Biochemist: The target is toluene monooxygenase from Pseudomonadota, possibly a single domain of it: MALFPIIGRFEGDFVPHLCPVDTDDTMPVIAEKVAVHSVARRVPPNPDAQGYEVLVDGEVIAEDRTLGELNLAPLYWVDVRWKRA

The starting nanobody, numbered sequentially along its chain, is: EVQLVESGGGLVQPGGSLRLSCTASGMIFFILSMGWYRQAPGNQRELAATILSNGRTEYADSVKGRFTISRDKNTVYLQMNSLKPEDTAVYYCHLLYLDRGFEERDYWGQGTQVTVSS

Here is the predicted structure of the unmutated complex.
Amino acid sequence: MALFPIIGRFEGDFVPHLCPVDTDDTMPVIAEKVAVHSVARRVPPNPDAQGYEVLVDGEVIAEDRTLGELNLAPLYWVDVRWKRA
Amino acid sequence: EVQLVESGGGLVQPGGSLRLSCTASGMIFFILSMGWYRQAPGNQRELAATILSNGRTEYADSVKGRFTISRDKNTVYLQMNSLKPEDTAVYYCHLLYLDRGFEERDYWGQGTQVTVSS
Repeated sequence: MALFPIIGRFEGDFVPHLCPVDTDDTMPVIAEKVAVHSVARRVPPNPDAQGYEVLVDGEVIAEDRTLGELNLAPLYWVDVRWKRA
Repeated sequence: EVQLVESGGGLVQPGGSLRLSCTASGMIFFILSMGWYRQAPGNQRELAATILSNGRTEYADSVKGRFTISRDKNTVYLQMNSLKPEDTAVYYCHLLYLDRGFEERDYWGQGTQVTVSS
């Protein structure tokens, strides 16, 4: 496990954030670390949502993948949005 | 210290075009995004267009297809075509950046008036 910097942005928030994450973090953990900067701030909470999705380069990443498995460069863009049912 | 130098804007007839520019300078480690927000009298400031550090662009629905944002180093440009009276607003350049201590900061320009009038 190792600290790794990504640029995270939640759908609907106009502000991206520097998010320190761990190379062992799975996608749901990454999503939460990004969402904390946006949800209940510039993005309203969604009590009906089934969780989050993580996207890299426009592609949804499987929930069981870790950040380290993606082989991203530091400060890579990671998008997060509410999961569709 | 950070500065934004804005230019462009002015009065134009409906259907006309304008080009805004904004140049960021100062103690900036990494630009996360640059773009424009606009504010008409009596309204809240709203996003018009932004360009992200990875080159992606985002536009308000009301300007898609008419506005084009681009970036060259620390300068961002907004090409505004097919202008409508509802585009009348003060356009504020917005810089989101990491400072030298890796803290997220933002900075607003002083604003550029755009008036679209028949």

Structural biologist: Every structure here, and every verdict on whether an edit helps or harms binding, is computed rather than measured.

Biochemist: How do the nanobody edits S53→Y and R56→K fare?

Structural biologist: They rank worse than the start. In CDR2, a small hydroxyl side chain becomes aromatic and one positive residue replaces another. Neither design has a reliable placement on the target, so contacts cannot explain the loss.

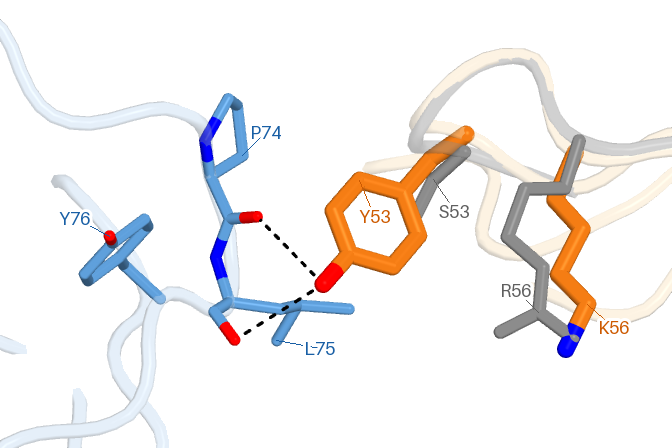
Binder edits S53→Y and R56→K near target P74, L75 and Y76, with the old binder overlaid on the new pose (old side chains gray, new orange, target blue). Throughout, dashed lines are the polar contacts of just the one model drawn; some don't hold up in repeat predictions, and the text doesn't count them.

Biochemist: What about L52→M with N54→Q, also in CDR2?

Structural biologist: That is a predicted loss. Both side chains lengthen while keeping their general character, but where they meet the target is uncertain.

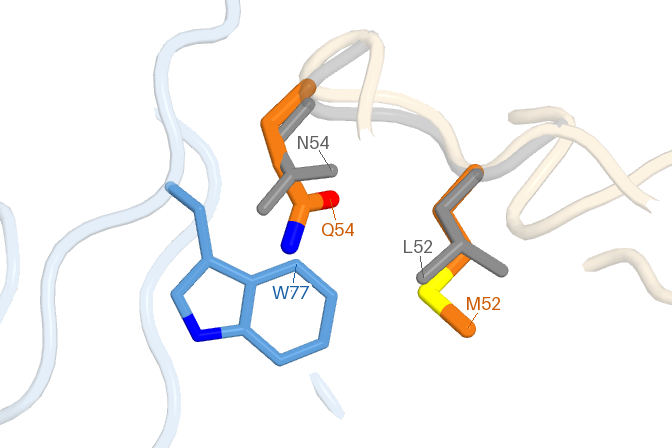
Binder edits L52→M and N54→Q, overlaid near target W77.

Biochemist: And L32→F in CDR1 with L96→R in CDR3?

Structural biologist: The pair is expected to reduce affinity. Two leucines give way to a ring and a positive charge, again without a trustworthy complex to interpret.

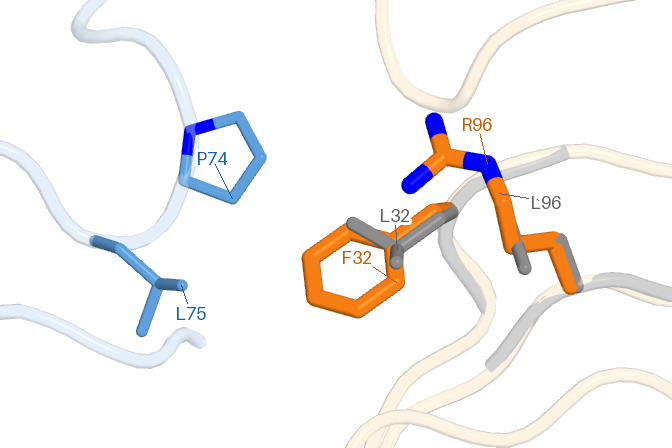
Binder edits L32→F and L96→R, overlaid near target P74 and L75.

Biochemist: What does E58→N do alone?

Structural biologist: It ranks worse, so the start remains the running best. CDR2 loses a negative charge, but no dependable contacts show why that matters.

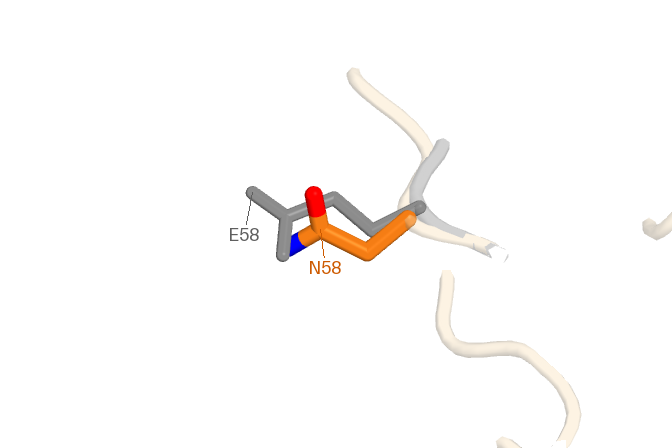
Binder edit E58→N in overlay, with no target residue close enough to draw.

Biochemist: What follows from L96→F and F102→L in CDR3?

Structural biologist: A predicted gain, and both enter the running best. The nanobody now has a credible placement, with its F96 against target V15 and H17 and its L102 grazing target L18. The new ring may supply useful nonpolar surface, though neither edit is tested alone.

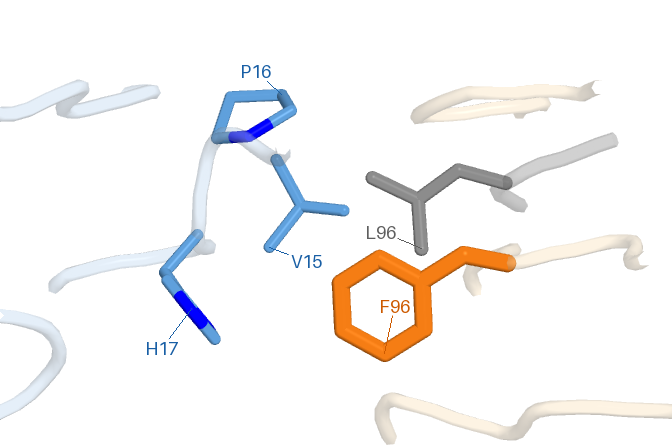
Binder edit L96→F beside target V15, P16 and H17.

Biochemist: From there, how do T50→R and L102→G compare?

Structural biologist: They rank far worse. Binder T50, in CDR2, only brushes target F14, as L102 does target L18, yet the variant loses its defined placement. A bulky charge near a nonpolar ring, or a loop loosened by glycine, could be responsible.

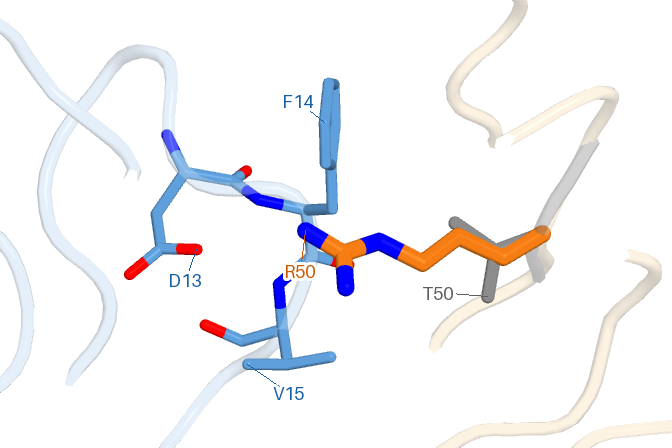
Binder edit T50→R, overlaid on the earlier pose near target D13, F14 and V15.

Biochemist: What about F30→V in CDR1 with R56→K?

Structural biologist: That is a large predicted loss. Beforehand, binder F30 rests on target I7, and binder R56 forms a salt bridge with target D79 despite the target's positive R9 nearby. Afterward, the arrangement is uncertain. Valine offers less surface, and lysine lacks arginine's branched hydrogen-bonding tip; either may matter.

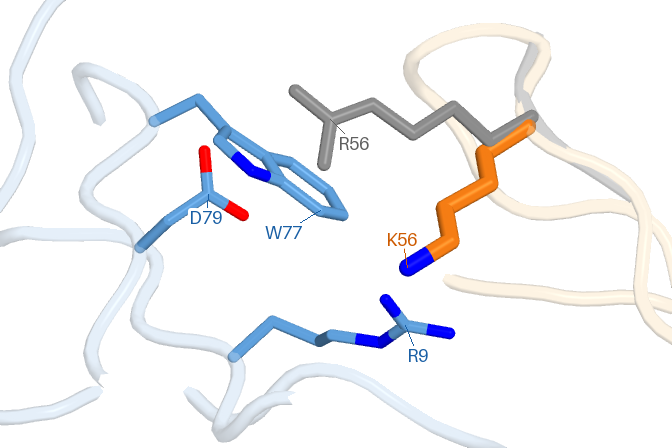
Binder edit R56→K, overlaid on the earlier pose near target R9, W77 and D79.

Biochemist: And N54→Q by itself?

Structural biologist: It gives a poorer predicted binder. Binder N54 lies against target W77, while the glutamine version cannot be placed reliably. The extra methylene may fit this particular arrangement poorly.

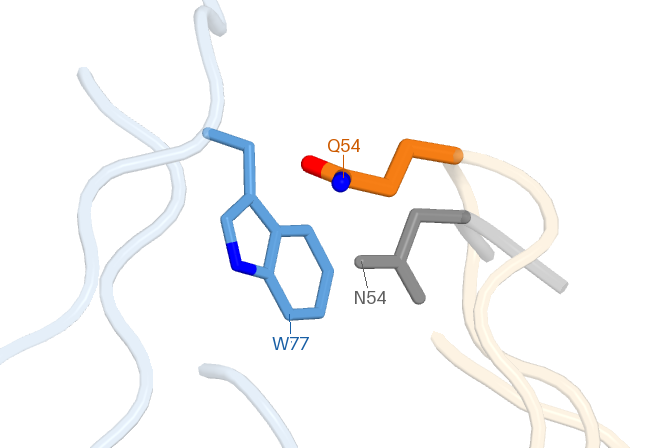
Binder edit N54→Q beside target W77.

Biochemist: How does the step with L32→I and L98→M turn out?

Structural biologist: It is predicted to impair binding. Binder L32 touches target I7 and P16, and binder L98 in CDR3 meets target L18. Both stay hydrophobic, yet the placement becomes doubtful, suggesting that shape matters too.

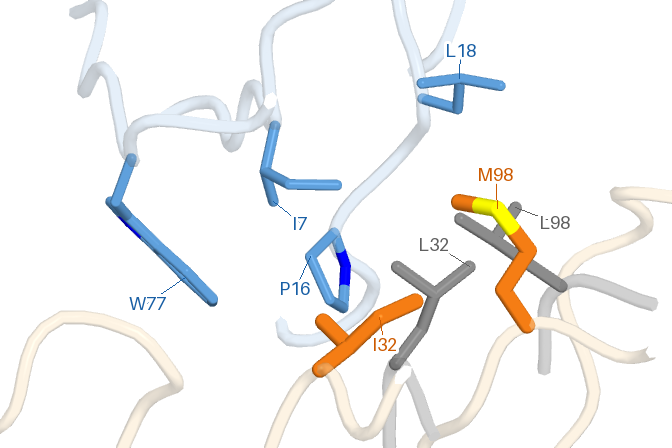
Binder edits L32→I and L98→M near target I7, P16, L18 and W77.

Biochemist: What does L32→R do?

Structural biologist: It ranks far worse, with no convincing complex. Arginine probably brings a charge that is costly to bury against the target's nonpolar I7 and P16, where leucine sits.

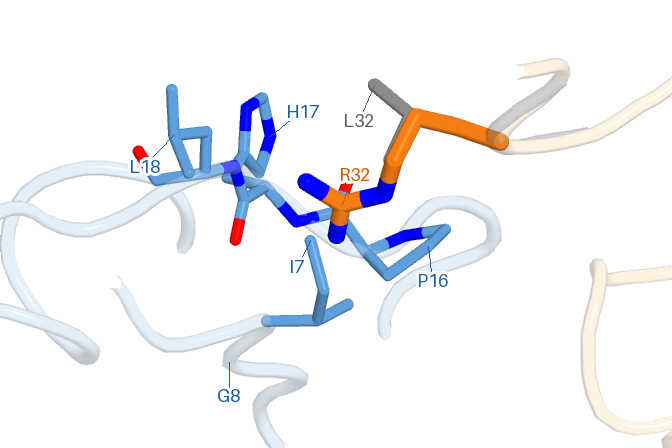
Binder edit L32→R, overlaid on the earlier pose near target I7, P16 and L18.

Biochemist: And E104→I in CDR3?

Structural biologist: It is expected to enhance affinity greatly and becomes the running best. The glutamate lies against target H17 and L18, hydrogen-bonding to H17 and the L18 backbone. Isoleucine gives up those bonds but keeps both neighbors, perhaps avoiding the cost of stripping water from a charge.

The nanobody also shifts. Its S53 and its L32 backbone gain hydrogen bonds to target W77, its framework Y37 replaces its L47 against target F14, and its L98 leaves target L18. The benefit may therefore be spread across the interface.

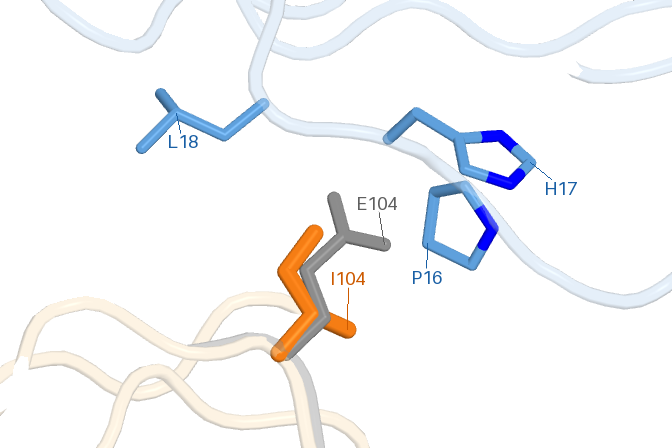
Binder edit E104→I near target P16, H17 and L18, with the old binder overlaid on the new pose.

Biochemist: What happens with N54→Q and R105→L together?

Structural biologist: They rank better, and both are carried forward. Binder Q54 keeps the asparagine's contacts with target Y76 and W77, adding hydrogen bonds to target D57 and the W77 backbone. Binder L32 also settles against that tryptophan, although binder E58 approaches the similarly negative target D79.

Since N54→Q alone ranks worse earlier, the shifted interface may be what lets its longer reach help. But R105→L in CDR3 could contribute, even though neither residue there touches the target consistently.

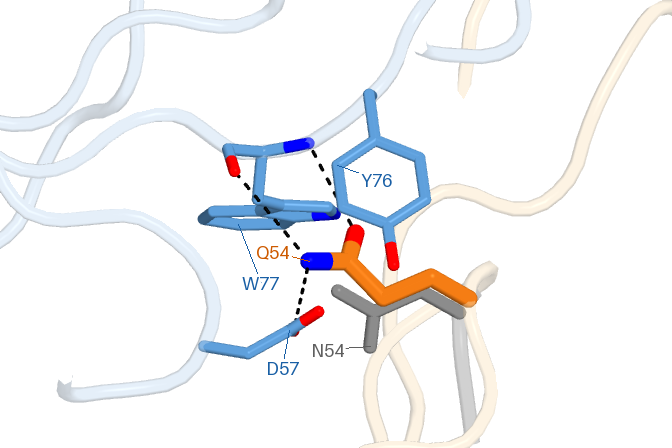
Binder edit N54→Q beside target D57, Y76 and W77.

Biochemist: How about S33→M in CDR1 with Q54→Y?

Structural biologist: The result is a predicted loss. Binder position 33 touches target W77 either way. Binder Y54 lies against target A73 and Y76 and hydrogen-bonds to the target's P74 backbone, but forfeits glutamine's bonds to target D57 and W77, plausibly a poor trade. Binder L32 also parts from target W77, and binder R56 from target D57.

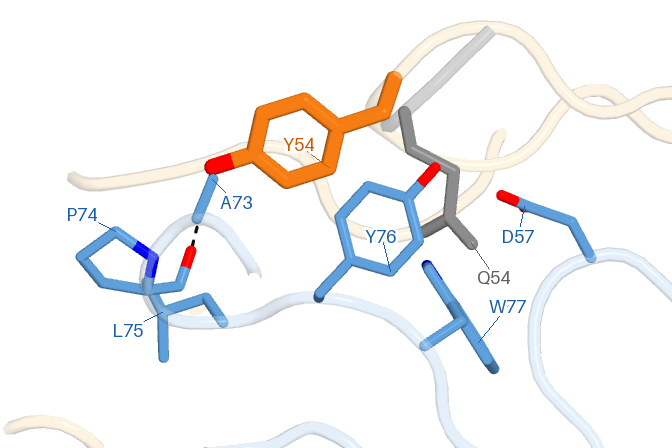
Binder edit Q54→Y among target D57, A73, P74, Y76 and W77.

Biochemist: What comes of F30→H and F96→Y?

Structural biologist: A much poorer predicted binder. In the running best, binder F30 now meets target L75, and histidine keeps that contact. Binder F96 spans target F14 and P16, whereas tyrosine retains only P16. Binder Y37 and H94 lose target F14 too, so the added hydroxyl may disturb this aromatic cluster, though the histidine could share the blame.

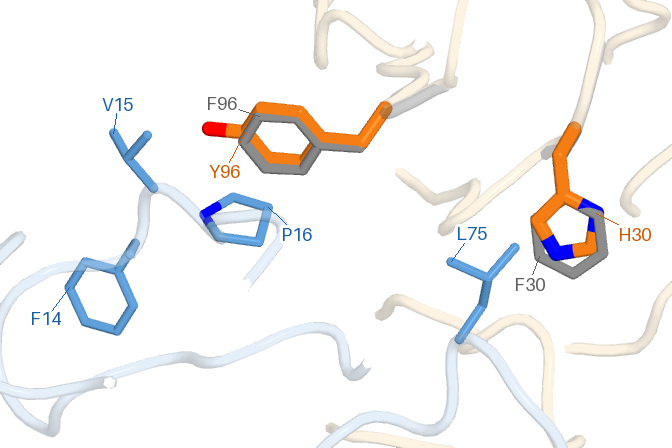
Binder edits F96→Y and F30→H near target F14, P16 and L75.

Biochemist: And F30→S with F96→L at the same positions?

Structural biologist: They rank worse. Serine only skims target L75, while leucine keeps target P16 but trades F14 for W77. Binder Y37 loses target F14, and binder S33 and S53 lose their respective contact and hydrogen bond with target W77. The smaller side chains seem to support the surrounding interface less well.

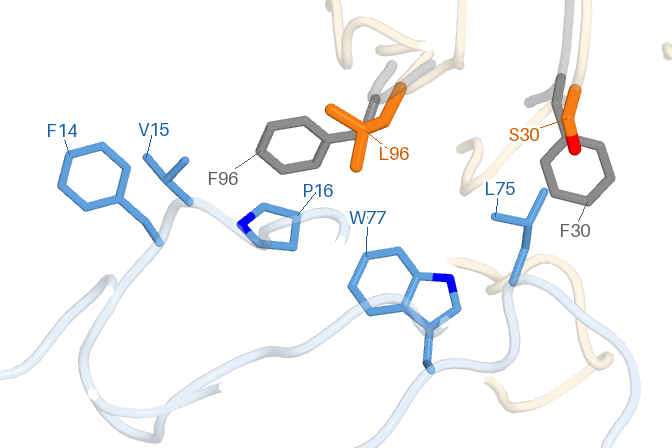
Binder edits F96→L and F30→S near target F14, P16, L75 and W77.

Biochemist: What is the verdict on R56→Q with I104→F?

Structural biologist: They are expected to reduce affinity sharply. Binder R56 pairs with target D79 and touches D57, while binder I104 fits against target P16, H17 and L18. Glutamine cannot form that salt bridge, and phenylalanine may be too bulky, but the variant's placement is too uncertain to tell.

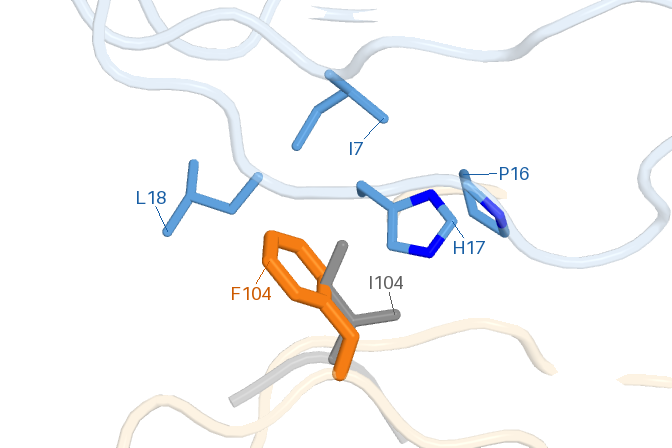
Binder edit I104→F, overlaid on the earlier pose near target I7, P16, H17 and L18.

Biochemist: How do S53→K and R56→K fare?

Structural biologist: They rank far worse, with no dependable placement. A long, charged lysine is unlikely to reproduce binder S53's hydrogen bond to target W77, and keeping the charge at binder position 56 may not preserve the geometry against target D79.

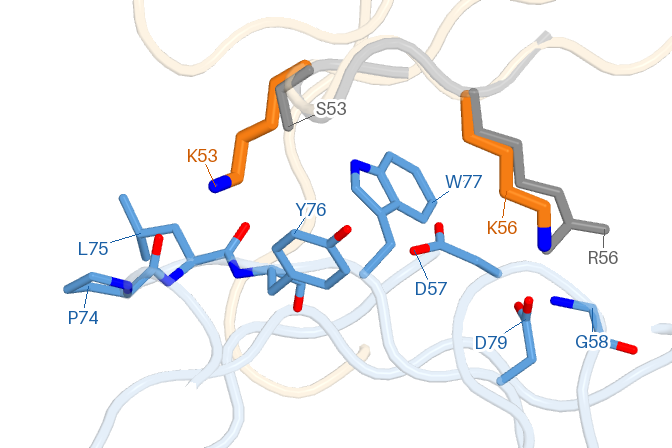
Binder edits R56→K and S53→K, overlaid on the earlier pose near target D57, W77 and D79.

Biochemist: And F96→L with L98→V?

Structural biologist: This step is predicted to impair binding. Binder L96 again exchanges target F14 for W77, and the shorter V98 loses leucine's steady contact with target L75. Binder Y37 and S33 again leave target F14 and W77, respectively. That repetition suggests the phenylalanine helps organize its neighbors.

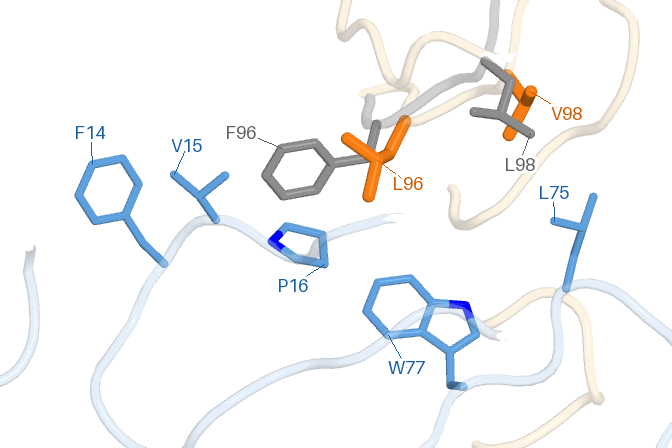
Binder edits F96→L and L98→V near target F14, P16, L75 and W77.

Biochemist: Which design is best overall?

Structural biologist: The one carrying N54→Q, L96→F, F102→L, E104→I and R105→L. It ranks far better than the start and has a confidently predicted interface: EVQLVESGGGLVQPGGSLRLSCTASGMIFFILSMGWYRQAPGNQRELAATILSQGRTEYADSVKGRFTISRDKNTVYLQMNSLKPEDTAVYYCHLFYLDRGLEILDYWGQGTQVTVSS

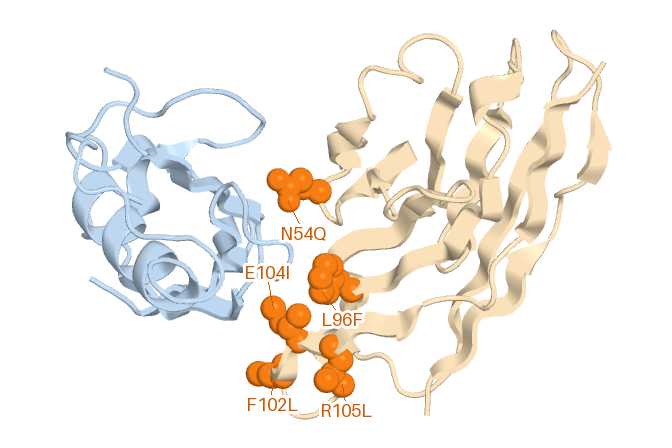
The whole final complex, with the target pale blue, the binder pale orange and side chains that differ from the start as orange spheres.

Biochemist: So what does this target want from a binder?

Structural biologist: The predictions favor well-fitted nonpolar contacts supported by hydrogen bonds. The clearest single-edit gain is isoleucine at binder position 104, against target P16, H17 and L18. They also favor phenylalanine at 96, joining binder Y37, H94 and W108 around target F14; leucine at 32, against target I7 and W77; and hydrophobic binder F30 and L98 over target L75.

Around target W77, they favor binder S33 and L52 for contact, with the small S53 and longer Q54 for hydrogen bonds, the latter also reaching target D57. Binder R56 and E58 supply opposite charges to target D79 and R9.

The predictions argue against charge at binder positions 32 and 104. With less certainty, because those edits come in pairs, they also disfavor long positive side chains at 50 or 53, tyrosine at 54, and even conservative replacements for F30, R56, F96 or L98.